Student: The binder covers a largely hydrophobic surface, formed by a helix and neighbouring loops and strands and dotted with arginines, on a dimethyladenosine transferase from Nocardiopsaceae.

The target sequence is: MAKHQVSRSVVIDAPAERIFRIVSDPRRHHEFDGSGTVQQARGPGERLGPGSTFGMDMRMGLSYRTANRVVEYEENRLIAWRHVGPHIWRWRLEPLEDGTTRVTETFDYSRGTLFYVLVGYPARNARGIERTLPRLKRLAEEGTPDKDTSEGSE

The starting minibinder, 69 residues long, is: MTEEEKKYQLEIDRERTDFLKVVFKGSKNKELHSLMDKMEAAVNNEDLATFEKHMIKAAAVAKALLAQQ

In silico complex, binder last:
């Protein structure tokens, strides 16, 4: 049977560490979310680690809140979380030899397959990911200050 | 189906029910709320077949509501 996940990738001209700091900070998710559903993080605003929890205010026509828990973690390489429902959101970062990073966002619905298909959630999330990755790319690449900061020039 | 497989499926079905209840809590659609209650009851009764019937209907209603947005 075909995979029960939606994945898209982009190559970002930034080190994996910089991208990971953005993705692992729930307060920054609204800055790059392309789904239009992520509104505001709740909680202490700490960067996520293994087993971390965070709240998120969401809107998908209707407003709702999620309680999220990190379930997969590898510093600067992998972070995944789940909330209500039988699905997982996963980010994987692969440093490339040229100093760029391949970034993959995945919606994994393997545990809830039929239900999510009937709601149309995989297709919605594919479109959301396709809008998210370019925004994350822009955000991470605009935060690359090596020439501007080190030179002090404008 | 083994007892372990049934237990696993009931866990998934409870998670599916919880998903709808969280996302659509504020919906004014009475049919959806009735279906979500029936899904929850089916899970509590460990009735996989009844759950699936209600789940299919609930998912269709949820899809239609999302399309209206």
């Amino acid at each position: 049977m075909a995979k029960h996940q939606v994945s898209r990738s982009v190559v970002i001209d930034a080190p994996a560490e910089r991208i990971f700091r953005i993705v692992s900070d729930p307060r920054r998710h609204h800055e790059f979310d392309g789904s239009g559903t992520v509104q505001q993080a709740r909680g202490p605003g700490e960067r996520l680690g293994p087993g971390s929890t965070f709240g998120m205010d969401m809107r998908m026509g209707l407003s709702y809140r999620t309680a999220n828990r990190v379930v997969e973690y590898e510093e600067n390489r992998l972070i995944a979380w789940r909330h209500v429902g039988p699905h997982i959101w996963r980010w994987r970062l692969e440093p490339l030899e040229d100093g760029t990073t391949r970034v993959t966002e995945t919606f994994d619905y393997s545990r809830g397959t039929l239900f999510y298909v009937l709601v149309g959630y995989p297709a919605r999330n594919a479109r959301g990911i396709e809008r998210t990755l370019p925004r994350l790319k822009r955000l991470a690449e605009e935060g690359t200050p090596d020439k501007d900061t080190s030179e002090g020039s404008e | 189906m083994t007892e372990e497989e049934k237990k696993y499926q009931l866990e998934i079905d409870r998670e599916r029910t919880d998903f709808l209840k969280v996302v659509f809590k504020g919906s004014k659609n009475k049919e959806l709320h009735s279906l979500m209650d029936k899904m929850e009851a089916a899970v509590n009764n460990e009735d996989l077949a009844t759950f699936e019937k209600h789940m299919i209907k609930a998912a269709a209603v949820a899809k239609a509501l999302l399309a209206q947005q």

How do they meet?

Tutor: All structures and binding outcomes here are computed predictions, not measurements. The binder's first helix lies against the target's loop around Pro86, its third helix meets target Leu118 and Val119, and both touch target Phe115. Every edit is to the binder.

Student: If Gly26Leu were adopted in the first trial, would it be worth keeping?

Tutor: No, predicted binding declines sharply. This loop glycine only grazes target Leu62, and with leucine the binder cannot be placed reliably. The loop may need a backbone shape that glycine adopts more easily.

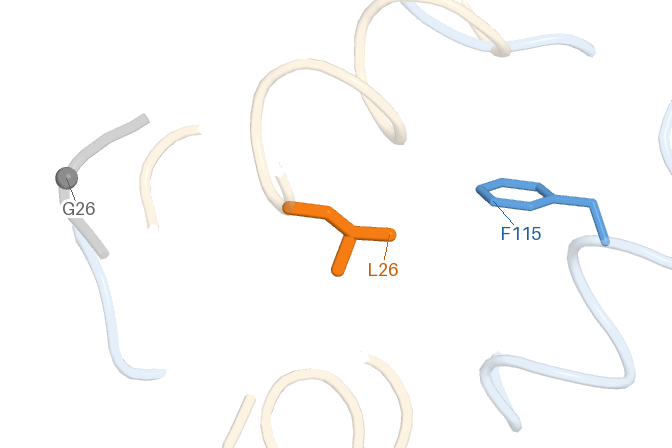
Gly26Leu laid onto the earlier pose near target Phe115, with the old residue gray, the new one orange and the target blue. Here and below, any dashes link polar atoms that lie close in one sampled model; a bond that most other predictions lack is treated as absent in the text.

Student: Is Ala59Ile predicted to bind less well than the best design so far?

Tutor: Yes, much weaker binding is predicted. Ala59, in the third helix, rests against target Leu118, and isoleucine leaves no dependable binding arrangement. The helices probably approach too closely for its bulk.

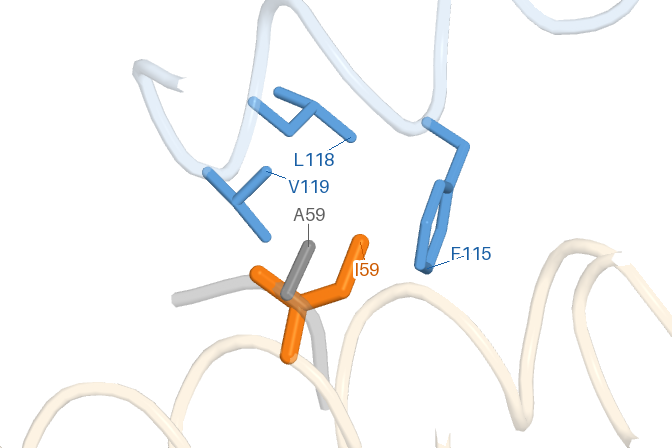
Ala59Ile beside target Phe115, Leu118 and Val119.

Student: Assuming Leu66Tyr were built, would it beat the best design so far?

Tutor: Probably not; it is predicted to fall far short. Leu66, late in the third helix, touches target Met60 and Arg124. With tyrosine the docking becomes uncertain, perhaps because a long, rigid ring fits poorly between them.

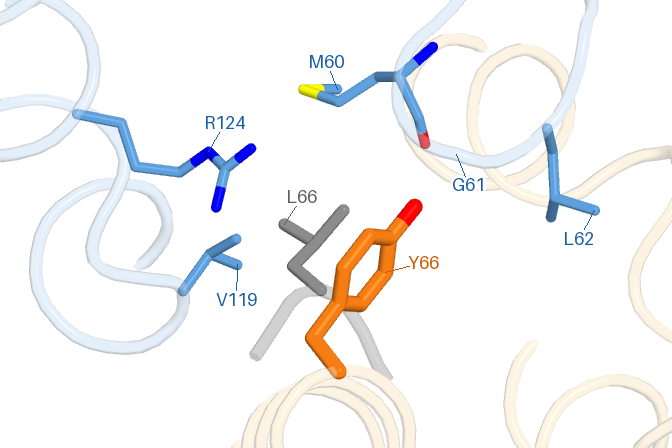
Leu66Tyr laid onto the earlier pose near target Met60, Val119 and Arg124.

Student: Does Ala62Val bring about stronger predicted binding?

Tutor: No, modelled binding weakens. Ala62, in the third helix, has no steady target contact, whereas valine reaches target Val119. Target Phe115 gains binder Ala59 as a partner but loses Arg16, so the added bulk may shift how the helices sit.

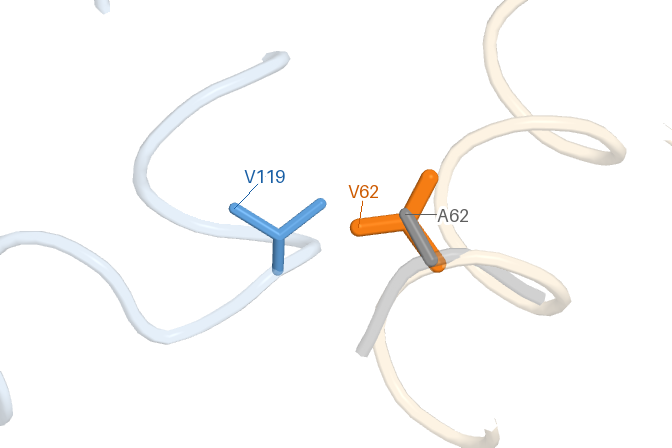
Ala62Val beside target Val119.

Student: I only have budget for variants expected to improve binding. Does Glu15Met qualify?

Tutor: It doesn't; predicted binding drops steeply. Glu15, in the first helix, forms salt bridges with target Arg82 and Arg111 and lies against Gly85 and Pro86. Methionine yields no trustworthy complex, plausibly because it cannot offset those positive charges.

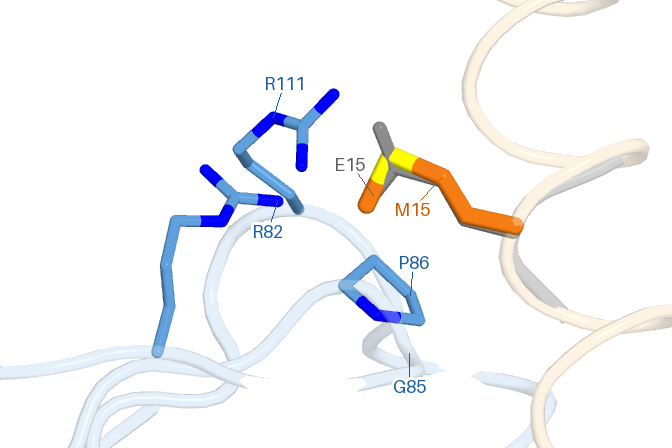
Glu15Met laid onto the earlier pose near target Arg82 and Arg111.

Student: If Ile12Trp were adopted, would it be worth keeping?

Tutor: No, computed binding declines greatly. Ile12, in the first helix, nestles against target Pro86 and Arg111. Tryptophan leaves the binder's placement unresolved, and its double ring may be too large for that space.

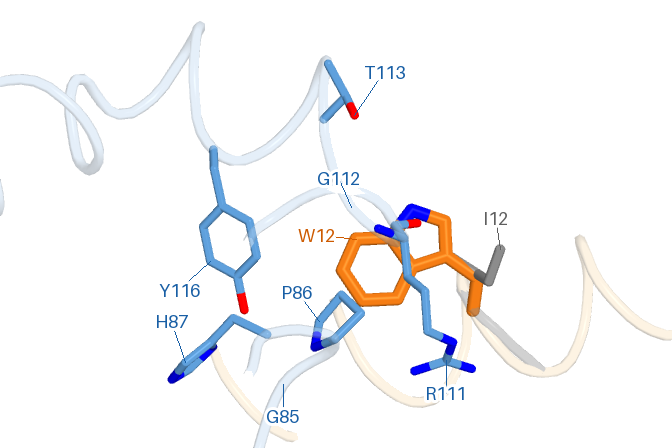
Ile12Trp laid onto the earlier pose near target Pro86, Arg111 and Tyr116.

Student: Is weaker binding expected from Ala59Val?

Tutor: Yes, far weaker binding is expected. Alanine's contact with target Leu118 again gives way to an uncertain complex. Valine is smaller than isoleucine, which suggests that even modest branching is too much here.

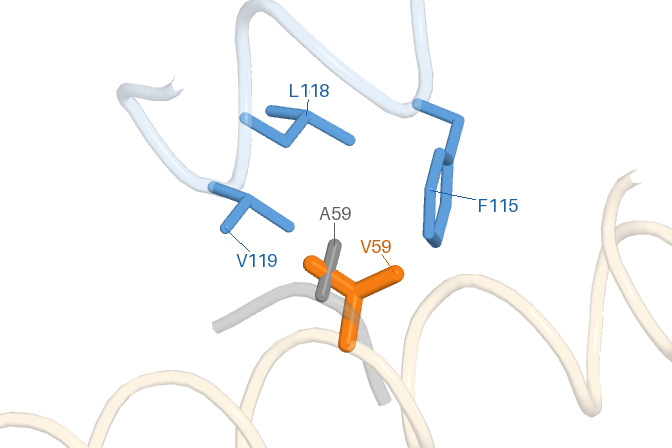
Ala59Val beside target Phe115, Leu118 and Val119.

Student: Assuming Phe19Val were built, would it beat the best design so far?

Tutor: Probably not; it is expected to trail badly. From the first helix, Phe19 reaches target Val84, Gly85, His87, Phe115, Tyr116 and Tyr121. Valine gives no convincing fit, presumably being too short to fill this aromatic pocket.

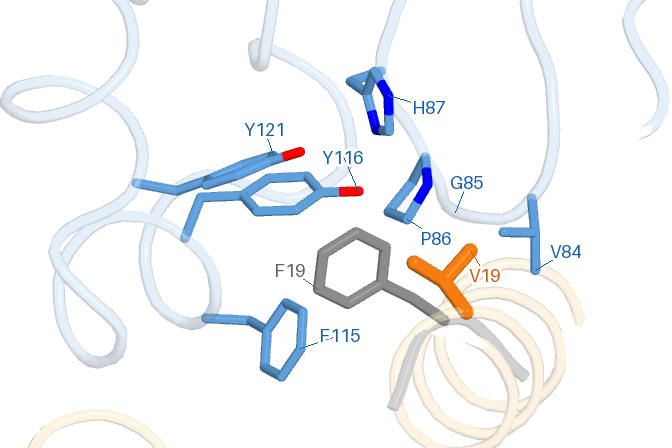
Phe19Val laid onto the earlier pose near target His87, Phe115, Tyr116 and Tyr121.

Student: Does Leu20Trp bring about stronger modelled binding?

Tutor: No, predicted binding weakens greatly. Leu20, in the first helix, leans on target Phe115. The tryptophan variant has no reliable placement, so crowding is only a guess. The starting design remains the best so far.

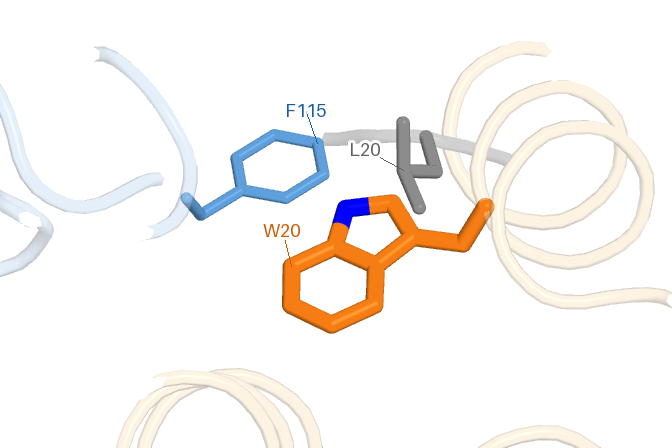
Leu20Trp beside target Phe115.

Student: Does Val23Gln qualify for my budget?

Tutor: It qualifies; predicted binding goes up, and the edit is carried forward. Valine, in the first helix, touches only target Tyr64. Glutamine keeps that contact and both touches and hydrogen-bonds to target Tyr121, suggesting that a polar group suits this spot. Nearby, target Val84 exchanges binder Phe19 and Val22 for Asp18.

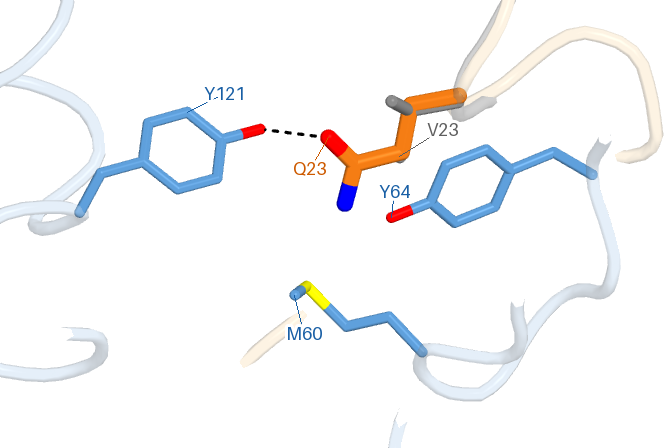
Val23Gln beside target Met60, Tyr64 and Tyr121.

Student: If Lys25Gly were added, would it be worth keeping?

Tutor: Yes, modelled binding improves, so it joins Gln23. Neither residue at this loop position contacts the target steadily, though binder Val22 regains target Val84. The contacts explain little; glycine may let the loop turn more comfortably.

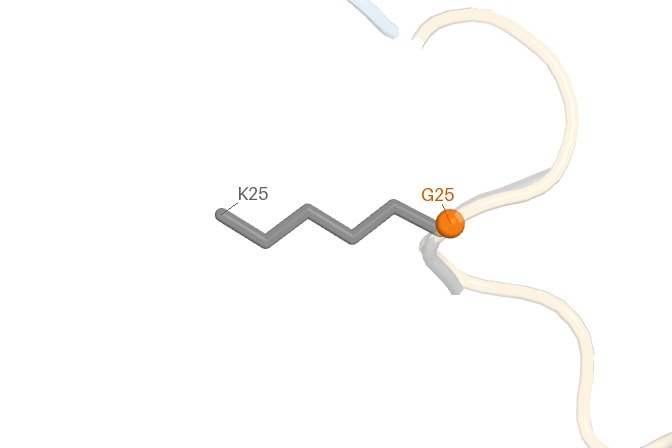
Lys25Gly, with no target residue close enough to draw.

Student: Is Glu15Tyr expected to bind less well than the best design so far?

Tutor: Yes, much weaker binding is predicted. Tyrosine touches target Arg82 and Pro86, but both salt bridges disappear. As with methionine, a neutral side chain seems a poor substitute for the charge.

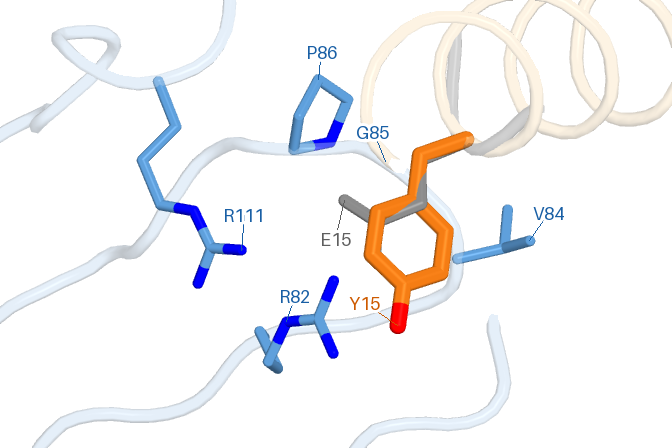
Glu15Tyr beside target Arg82, Pro86 and Arg111.

Student: Assuming Asp18Trp were built, would it come out ahead?

Tutor: Probably not; the two are predicted to be about even, so Asp18 stays. Either residue touches only target Val84 from the first helix, and the large ring finds no additional partner.

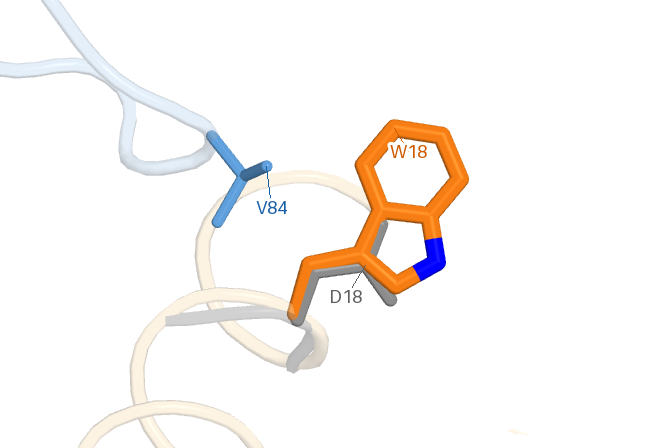
Asp18Trp beside target Val84.

Student: Does Gln23Val bring about stronger predicted binding now that Gly25 is present?

Tutor: No, computed binding weakens. Valine retains target Tyr64 but gives up Tyr121, hydrogen bond included. This agrees with the earlier trial at this position, and Gln23 stays.

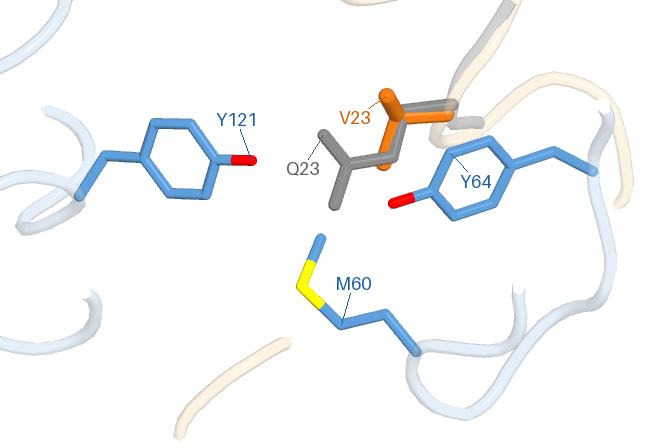
Gln23Val beside target Met60, Tyr64 and Tyr121.

Student: Does Glu15Trp earn a place in my budget?

Tutor: It doesn't; predicted binding falls a long way. Tryptophan still lies against target Gly85 and Pro86 but forms neither salt bridge. Three different neutral replacements now point to the negative charge as what matters.

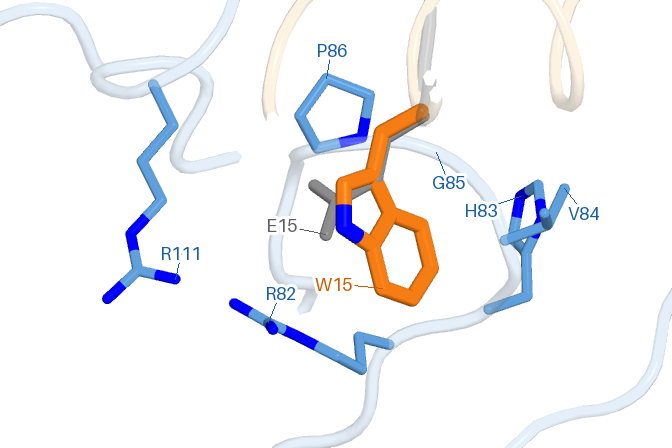
Glu15Trp beside target Arg82, Gly85, Pro86 and Arg111.

Student: If Ile12Tyr were adopted, would it be worth keeping?

Tutor: No, modelled binding declines sharply. In this design isoleucine touches only target Arg111; tyrosine adds Pro86, Gly112 and a hydrogen bond to the Arg111 backbone. However, binder Met55 loses target Leu114, and binder Ile56 loses target Leu118. The bulky ring may gain local contacts by prying the third helix away.

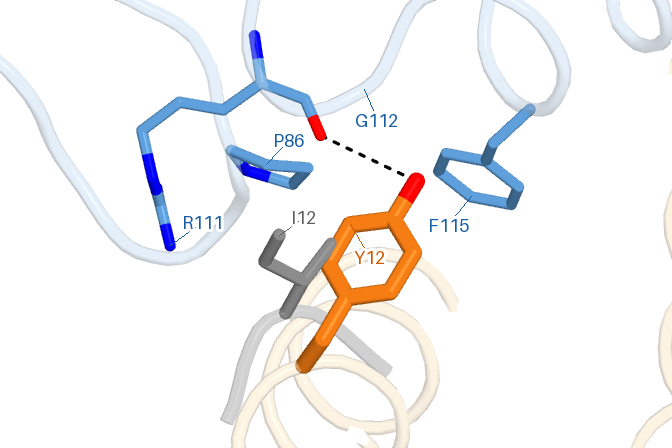
Ile12Tyr beside target Pro86, Arg111 and Gly112.

Student: Is weaker binding expected from Arg16Ile?

Tutor: No; better binding is predicted, and the edit is kept. Arginine, in the first helix, touches target Pro86, Gly112 and Phe115, and isoleucine retains Pro86 and Phe115. A compact hydrophobic side chain probably suits those rings, and removing a positive charge near target Arg111 may also help.

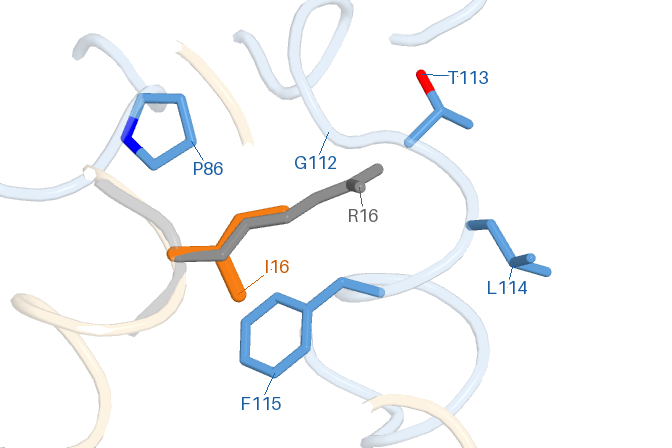
Arg16Ile beside target Pro86, Gly112 and Phe115.

Student: Assuming Gln23Thr were built, would it beat the best design so far?

Tutor: Probably not; they are predicted to be roughly level, so Gln23 remains. Threonine keeps target Tyr64 but loses the hydrogen bond to Tyr121, while binder Phe19 gains target Tyr116 and binder Ala59 gains target Phe115. That bond therefore seems dispensable here, perhaps because threonine's polarity or the added packing compensates.

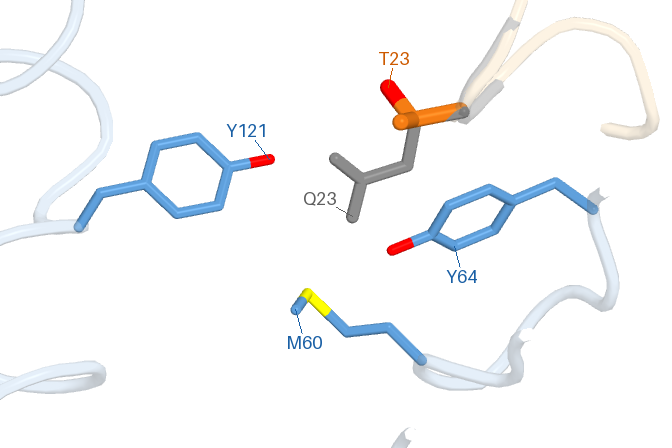
Gln23Thr beside target Met60, Tyr64 and Tyr121.

Student: Which design is best overall?

Tutor: The one carrying Arg16Ile/Val23Gln/Lys25Gly, which has a confidently modelled interface and is predicted to bind far better than the start.

Its sequence is: MTEEEKKYQLEIDREITDFLKVQFGGSKNKELHSLMDKMEAAVNNEDLATFEKHMIKAAAVAKALLAQQ

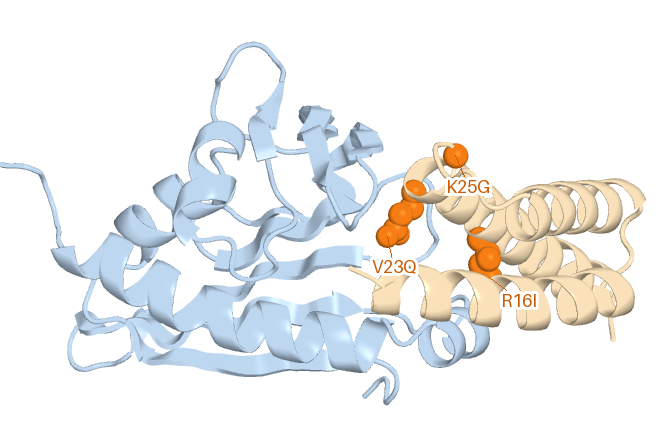
The whole final complex, with the target pale blue, the binder pale orange and the side chains that differ from the start as orange spheres.

Student: What does this target want from a binder?

Tutor: In the first helix, the predictions favor a negatively charged Glu15 between target Arg82 and Arg111, and an aromatic Phe19 in the pocket lined by target His87, Phe115 and Tyr121. Around these, they favor medium-sized aliphatic side chains at binder positions 12, 16 and 20, and a polar glutamine or threonine at 23. Position 18 accepts either aspartate or tryptophan.

In the binder's loop they favor glycine at 25 and 26. In its third helix they favor small alanines at 59 and 62, facing target Leu118 and Val119, and leucine at 66, against target Met60.

They argue against neutralizing position 15, shrinking 19, enlarging 26, 59 or 62, or placing bulky aromatic rings at 12, 20 or 66, even when the larger side chain makes new contacts.